Residue replacements in a nanobody against a Burkholderia phage tail assembly chaperone

The starting design was a 122-residue nanobody that lay against the strands of its target, a phage tail assembly chaperone from the Burkholderia cepacia complex, possibly represented here by a single domain. All structures and outcomes were computed, with effects on binding predicted by evaluating modelled interfaces, and nothing was measured.

Target sequence: MCEHATAAEKMLCGDFTHDAMVEVVLDLFPAAAHGRDFLVAHHIATDGEQSGDPFFMQWKLPDEQPDPLKLKALFEADRAKYVGRLARSFRDACLAWSDGKANVPSDAPESVKTRVSLWAIYRQALRDIPEQAGFPLNIKWPAIPDEFAAGT

Starting nanobody: EVQLQASGGGFVQPGGSLRLSCAASGSTGSINIIGWFRQAPGKEREFVSAISWGGDVYSYYADSVKGRFTISRDNSKNTVYLQMNSLRAEDTATYYCAPANESFGFSEEDYWGQGTQVTVSS

A model of the two together, with the target as the first chain:
């Protein structure tokens, strides 16, 4: 689910998250797949955020299981690379979620056409995220178009 | 919302066996996985085993227990079992069970209750 700016900023703001650990593993083992060849899990605090470092639940590859501390060190040594991949994946999920919202029949009312134009602007801003000066460590995520006030 | 209660711990000699139970109650509909964790005095909590809740059965094991422990479930009793065989001194710990969602996020300690003590000693 694409819970836009705030969720993305928390997931991508530099902590060694579950998703970050998966990306480091895939860098070391490019043919592997999360869920098929290995499983990563994490604890959740009462506020719903990850608590502590992630860990392996399963490792099926013939290679020795990587040390999570070494994976964390690899992530920290190249944060921009991993955060950039995560940002692009999240951006692509937002594009997939919003697919079709910019499509409207030519005979639709003007209020519908105006709303569809806002979705097209939103989707273009998503595509342009990698061109931001702050990419990938300081991204300004576009707001979801809202025909009514935000939070309704 | 969901309550998990671990039980079945005890004292056992090395090489012995124990079966732990994790009974689920309350709002169990959001549970996708139930996991077992353990914590020995002065050590960090560590993952032991996990099993899918509902649907097809998938099970997961830490390397240190693979081949010795077997996780199972009984849906009619809303209960997960951990059969522990070939017990060793290093298996001595308090054992906890915790629910997780499909993102493999397990709740914090205060959702896991008091746990059940397993002591392996001659």

Residues are numbered sequentially along each chain, without an antibody numbering scheme. The nanobody's CDR3 loop ran along the edge of a target strand, forming backbone hydrogen bonds from Phe104 to His42, from Phe106 to His42 and Ile44, and from Glu108 to Ile44. Both phenylalanine rings rested on the target's Ala41 and Met57, with Phe104 also reaching Leu39. Glu108 made a further hydrogen bond to the target's Ser51, and Tyr111 leaned on its Thr46.

The framework supplied the rest of the contact. Its Phe37 covered the target's His43 and Phe55, Phe47 covered Phe55 and Met57, Tyr60 lay across Leu39, Met57 and Gln58, and Trp112 met His43. This design served as the first lead.

Round 1. F106Y added a hydroxyl to the CDR3 ring that sat on the target's Ala41 and Met57. The replacement likely disfavored complex formation by a wide margin, and the lead stayed as it was. The variant had no reliable placement on the target. A hydroxyl is costly to bury without a hydrogen-bonding partner, and this largely nonpolar site may have offered neither a partner nor spare room.

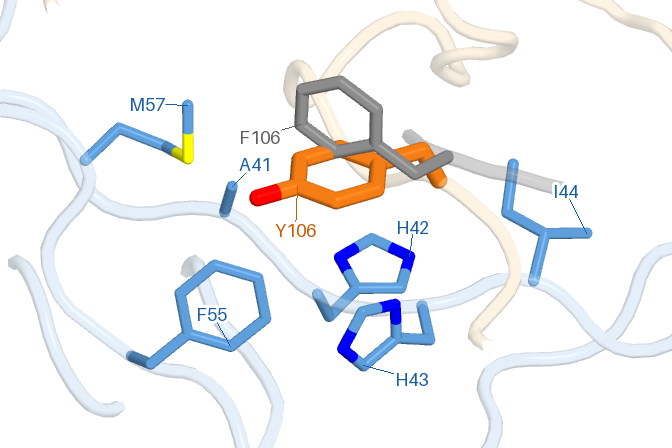
F106Y is shown with target residues Ala41, His42, His43, Ile44, Phe55 and Met57, with the old side chain in gray, the new one in orange and the target in blue. Dashes in these pictures mark polar contacts in a single prediction; a bond that most other predictions lack is treated as absent in the text.

Round 2. E102R reversed the charge of a CDR3 residue that had no persistent contact with the target. Predicted binding trailed far behind that of the current lead, and the replacement was dropped. No convincing complex emerged, which the contacts do not explain. The glutamate may have mattered indirectly, through loop shape or overall charge.

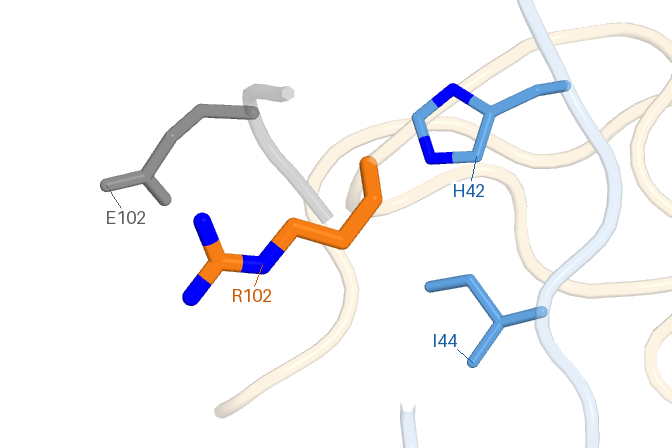
E102R is shown near target His42 and Ile44, with the variant laid onto the earlier design's pose.

Round 3. Y111L put a smaller, aliphatic side chain in place of the CDR3 tyrosine resting on the target's Thr46. Predicted affinity climbed, and this variant became the current lead. Leu111 made no lasting target contact, but the nanobody's Lys66 gained a hydrogen bond to the backbone of the target's Trp59. The tyrosine's contact was apparently dispensable, and removing the ring may have let the nanobody settle a little differently.

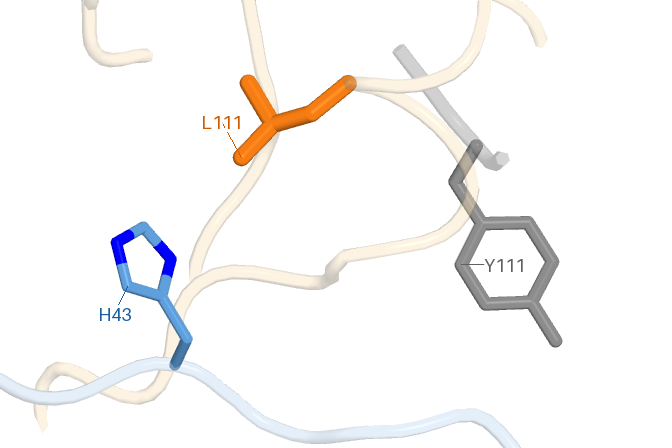
Y111L is shown near target His43, with the old binder laid onto the new pose.

Round 4. F106Y was tried on the Leu111 background, where Phe106 touched the target's Phe55 as well as Ala41 and Met57. It likely disfavored complex formation severely and was not kept. As before, the model found no dependable pose, suggesting that the difficulty lay in the surroundings of position 106 and was not relieved by the change at 111.

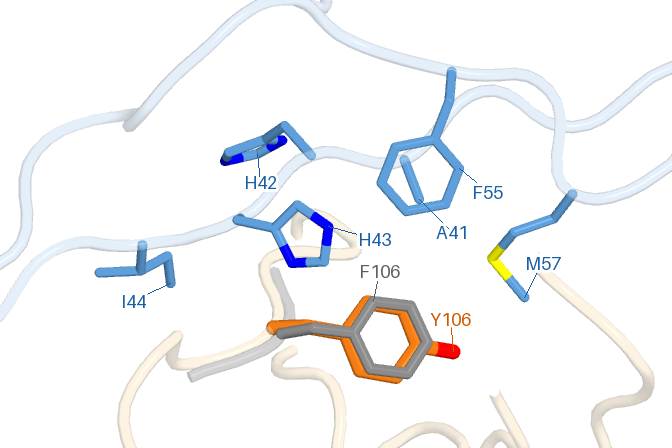
F106Y is shown among target residues Ala41, His42, His43, Ile44, Phe55 and Met57.

Round 5. S107Y placed a large aromatic side chain where a CDR3 serine only grazed the target's Ile44. Modelled binding surpassed that of the current lead, so Tyr107 was carried forward alongside Leu111. The new ring lay against Ile44, and the neighboring Glu108 now packed against that residue too. The gain plausibly came from covering a hydrophobic side chain that serine was too short to shield.

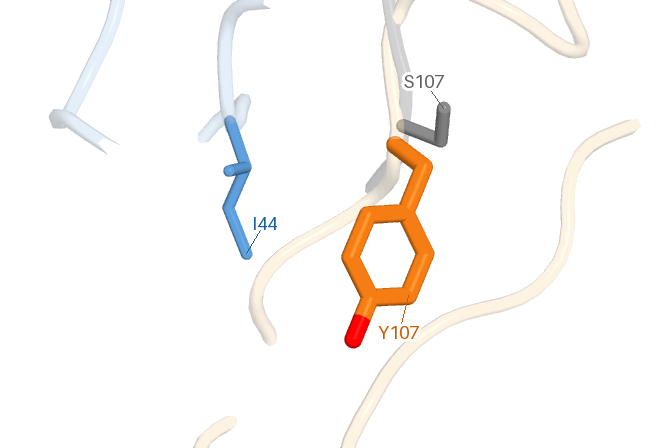
S107Y is shown beside target Ile44.

Round 6. G29S gave a side chain to a CDR1 glycine that made no regular contact with the target. Predicted affinity was essentially preserved, and the lead kept its glycine. The serine also stayed clear of the target, as would fit a position outside the interface with room for a small addition.

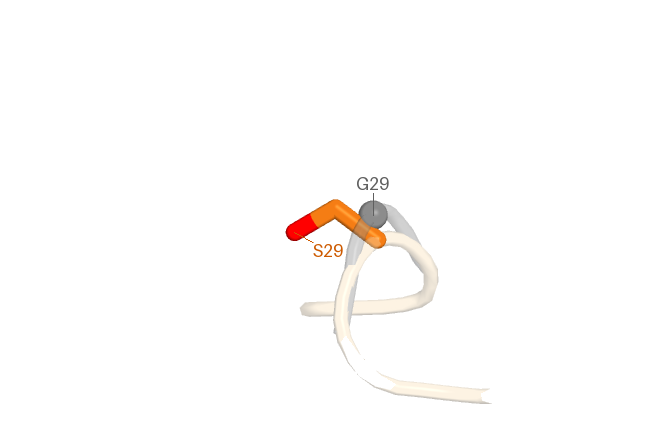
G29S is shown with no target residue close enough to be drawn.

Round 7. Y107M exchanged the nanobody ring lying on the target's Ile44 for a flexible, nonpolar chain. This likely left complex formation about unaffected, and Tyr107 was retained. Methionine still covered Ile44, although Glu108 lost its packing there. Taken with round 5, this suggested that position 107 benefited from enough hydrophobic bulk to reach the isoleucine, whether aromatic or not.

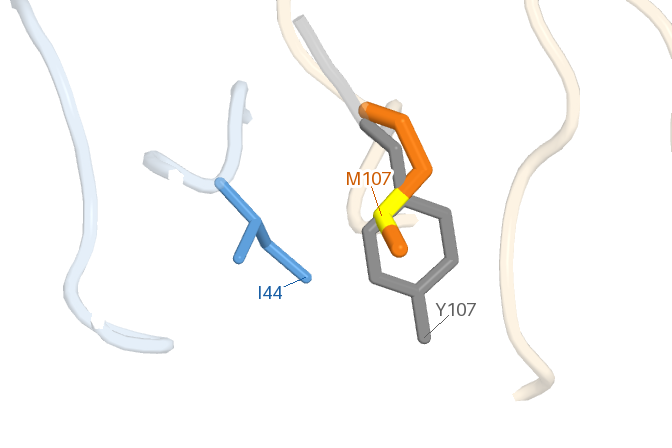
Y107M is shown beside target Ile44.

Round 8. N101G removed a CDR3 side chain that just brushed the target's Ile44. Computed binding resembled that of the current lead, which remained in place. The glycine had no sustained target contact, so the asparagine's light touch had probably contributed little.

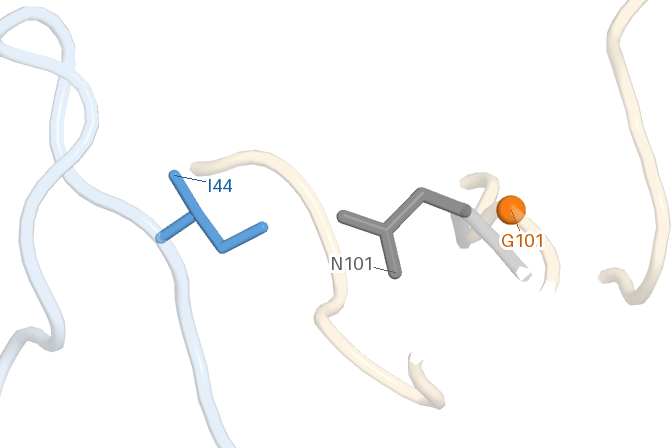
N101G is shown near target Ile44.

Round 9. F104H substituted a smaller, more polar ring for the CDR3 phenylalanine on the target's Leu39, Ala41 and Met57. Expected affinity held roughly steady, and the lead kept Phe104. Histidine maintained those contacts and the backbone hydrogen bond to the target's His42, while Glu108 again lost its packing on Ile44. A flat ring seemed sufficient here, even one carrying polar atoms.

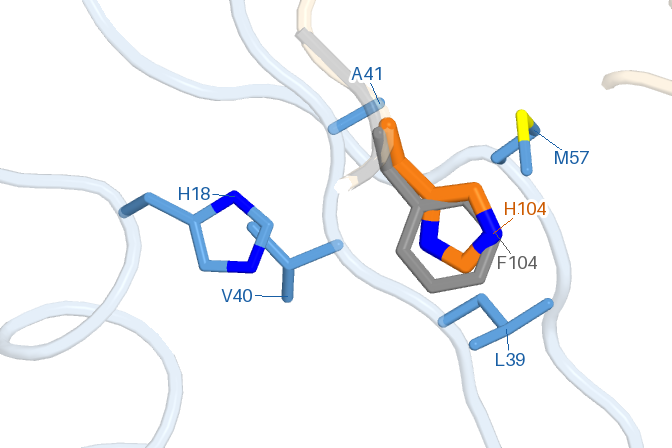
F104H is shown with target residues His18, Leu39, Val40, Ala41 and Met57.

Round 10. F106L replaced the nanobody ring over the target's Ala41 and Met57 with a branched side chain that was still hydrophobic. It likely disfavored complex formation strongly and was discarded. The variant could not be positioned with confidence, so hydrophobicity alone appeared insufficient. With tyrosine also poorly tolerated, the site seemed to select for the particular size and flat, nonpolar shape of phenylalanine.

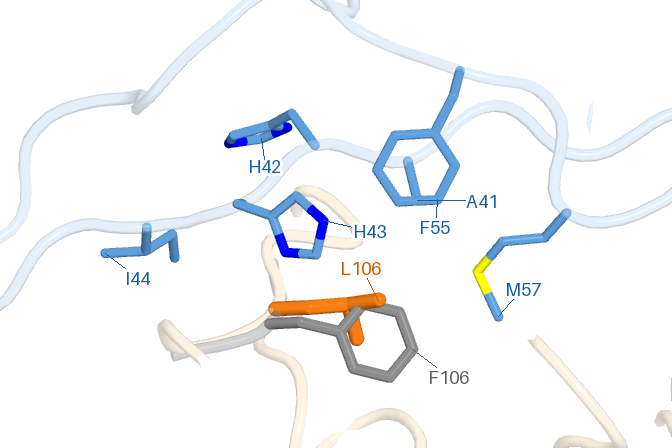
F106L is shown among target residues Ala41, His42, His43, Ile44, Phe55 and Met57.

Round 11. S103D introduced a negative charge at a CDR3 serine in glancing contact with the target's His18 and His42. Predicted binding was much like that of the current lead, and the serine stayed. Aspartate touched the same histidines just as lightly. An acid can pair with histidine, but there was no sign of a useful pairing here.

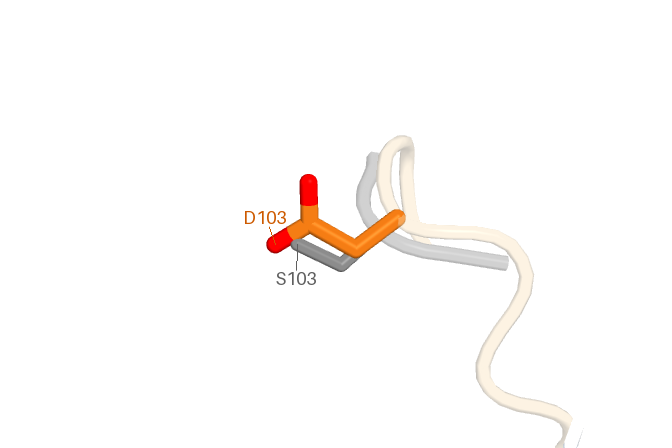
S103D is shown in close-up, without any target residue near enough to appear.

Round 12. I33A and E109G together trimmed a CDR1 isoleucine that skimmed the target's Met57 and a CDR3 glutamate that lay against its Thr46. With both in place, predicted affinity climbed, and the pair joined Tyr107 and Leu111 in the current lead. Ala33 had no consistent target contact, and Gly109 only brushed Thr46. Reduced contact does not by itself explain a gain, though less crowding or a more pliable CDR3 might have helped. Neither replacement was tested alone, so the credit could not be divided.

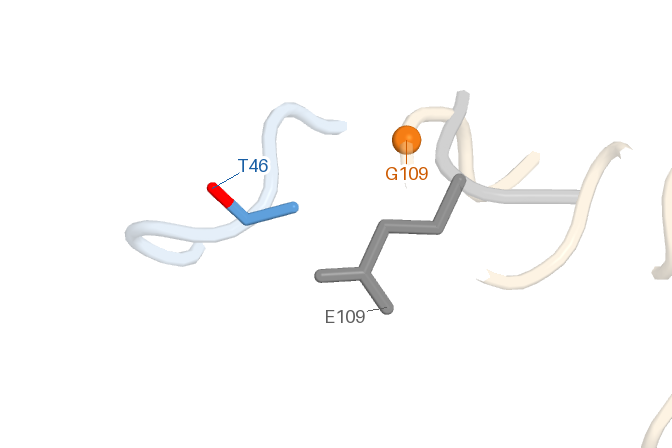
E109G, one of this round's two replacements, is shown beside target Thr46.

Round 13. F106S put a small polar side chain in place of the nanobody ring on the target's Ala41 and Met57. The change likely disfavored complex formation heavily, and Phe106 was retained. No credible binding arrangement was found. Serine can in principle make the same backbone hydrogen bonds to the target's His42 and Ile44, so the ring's packing was probably needed to hold that stretch of loop in place.

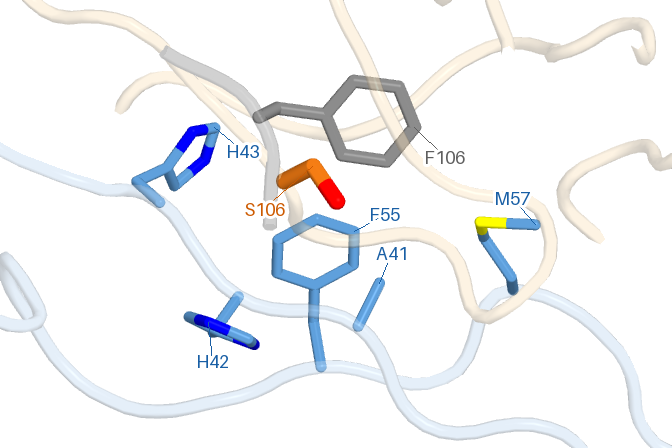
F106S is shown with target Ala41, His42, His43, Phe55 and Met57, with the variant laid onto the earlier design's pose.

Round 14. G105S and F106L altered adjacent CDR3 residues, a glycine lightly touching the target's His42 and Ile44 and the phenylalanine on its Ala41 and Met57. Modelled binding fell far short of the current lead's, and neither replacement was kept. The pose was again undetermined. F106L alone had done the same in round 10 and could account for the result, which left the effect of G105S unknown.

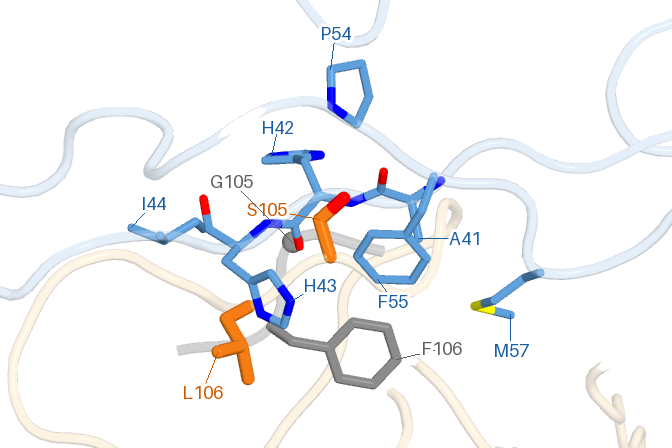
G105S and F106L are shown with target Ala41, His42, His43, Ile44, Pro54, Phe55 and Met57, with the variant laid onto the earlier design's pose.

Round 15. S103Q lengthened the CDR3 side chain that now grazed the target's His18, Val40 and His42. Predicted affinity was broadly preserved, and the lead was unchanged. Glutamine made the same marginal contacts. Since serine, aspartate and glutamine all behaved alike, this position probably lay at the rim of the interface, with room for different polar groups.

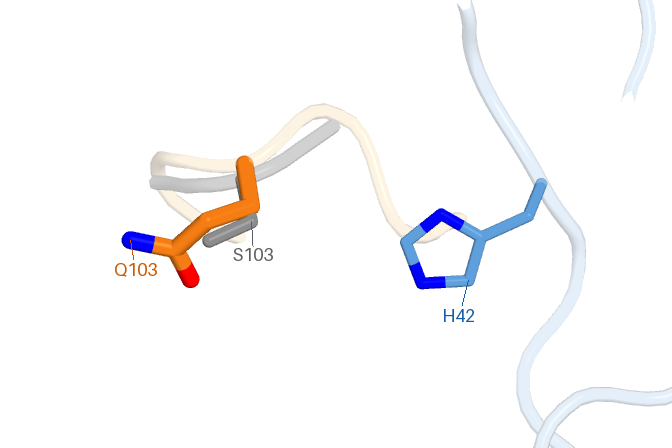
S103Q is shown near target His42.

The best design overall was the one from round 12, carrying I33A, S107Y, E109G and Y111L. It was predicted to bind far better than the starting nanobody, although confidence in its modelled interface was only moderate.

Final nanobody: EVQLQASGGGFVQPGGSLRLSCAASGSTGSINAIGWFRQAPGKEREFVSAISWGGDVYSYYADSVKGRFTISRDNSKNTVYLQMNSLRAEDTATYYCAPANESFGFYEGDLWGQGTQVTVSS

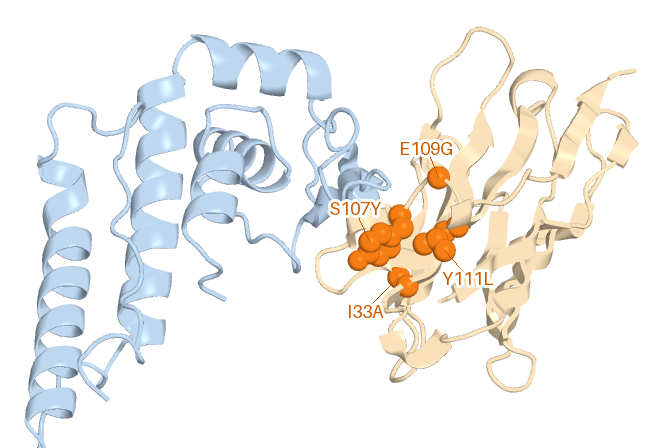
The whole final complex is shown with the target in pale blue, the nanobody in pale orange and the side chains that differ from the start as orange spheres.

Against this target, the predictions favored a CDR3 that paired its backbone with the target's His42 and Ile44 while laying rings over Leu39, Ala41 and Met57. Nanobody position 106 called for phenylalanine, whereas 104 accepted phenylalanine or histidine. Position 107 did best with a sizeable hydrophobic side chain, tyrosine or methionine, covering the target's Ile44. Glu108 completed the final contact by packing against the target's His43, Ile44 and Ala45, with hydrogen bonds to Ile44 and Ser51.

In the framework, the aromatic Phe37, Phe47 and Tyr60 spanned the target's Leu39, His43, Phe55, Met57 and Gln58, and Arg45 packed against and hydrogen-bonded to His43. These positions and Glu108 were never varied, so their side-chain preferences remained untested.

The predictions also favored leucine over tyrosine at nanobody position 111, and alanine at 33 together with glycine at 109, suggesting that close contact with the target's Thr46 was unnecessary. The replacements tried at 29, 101 and 103 made little difference. The changes to avoid were tyrosine, leucine or serine at 106, and arginine in place of Glu102.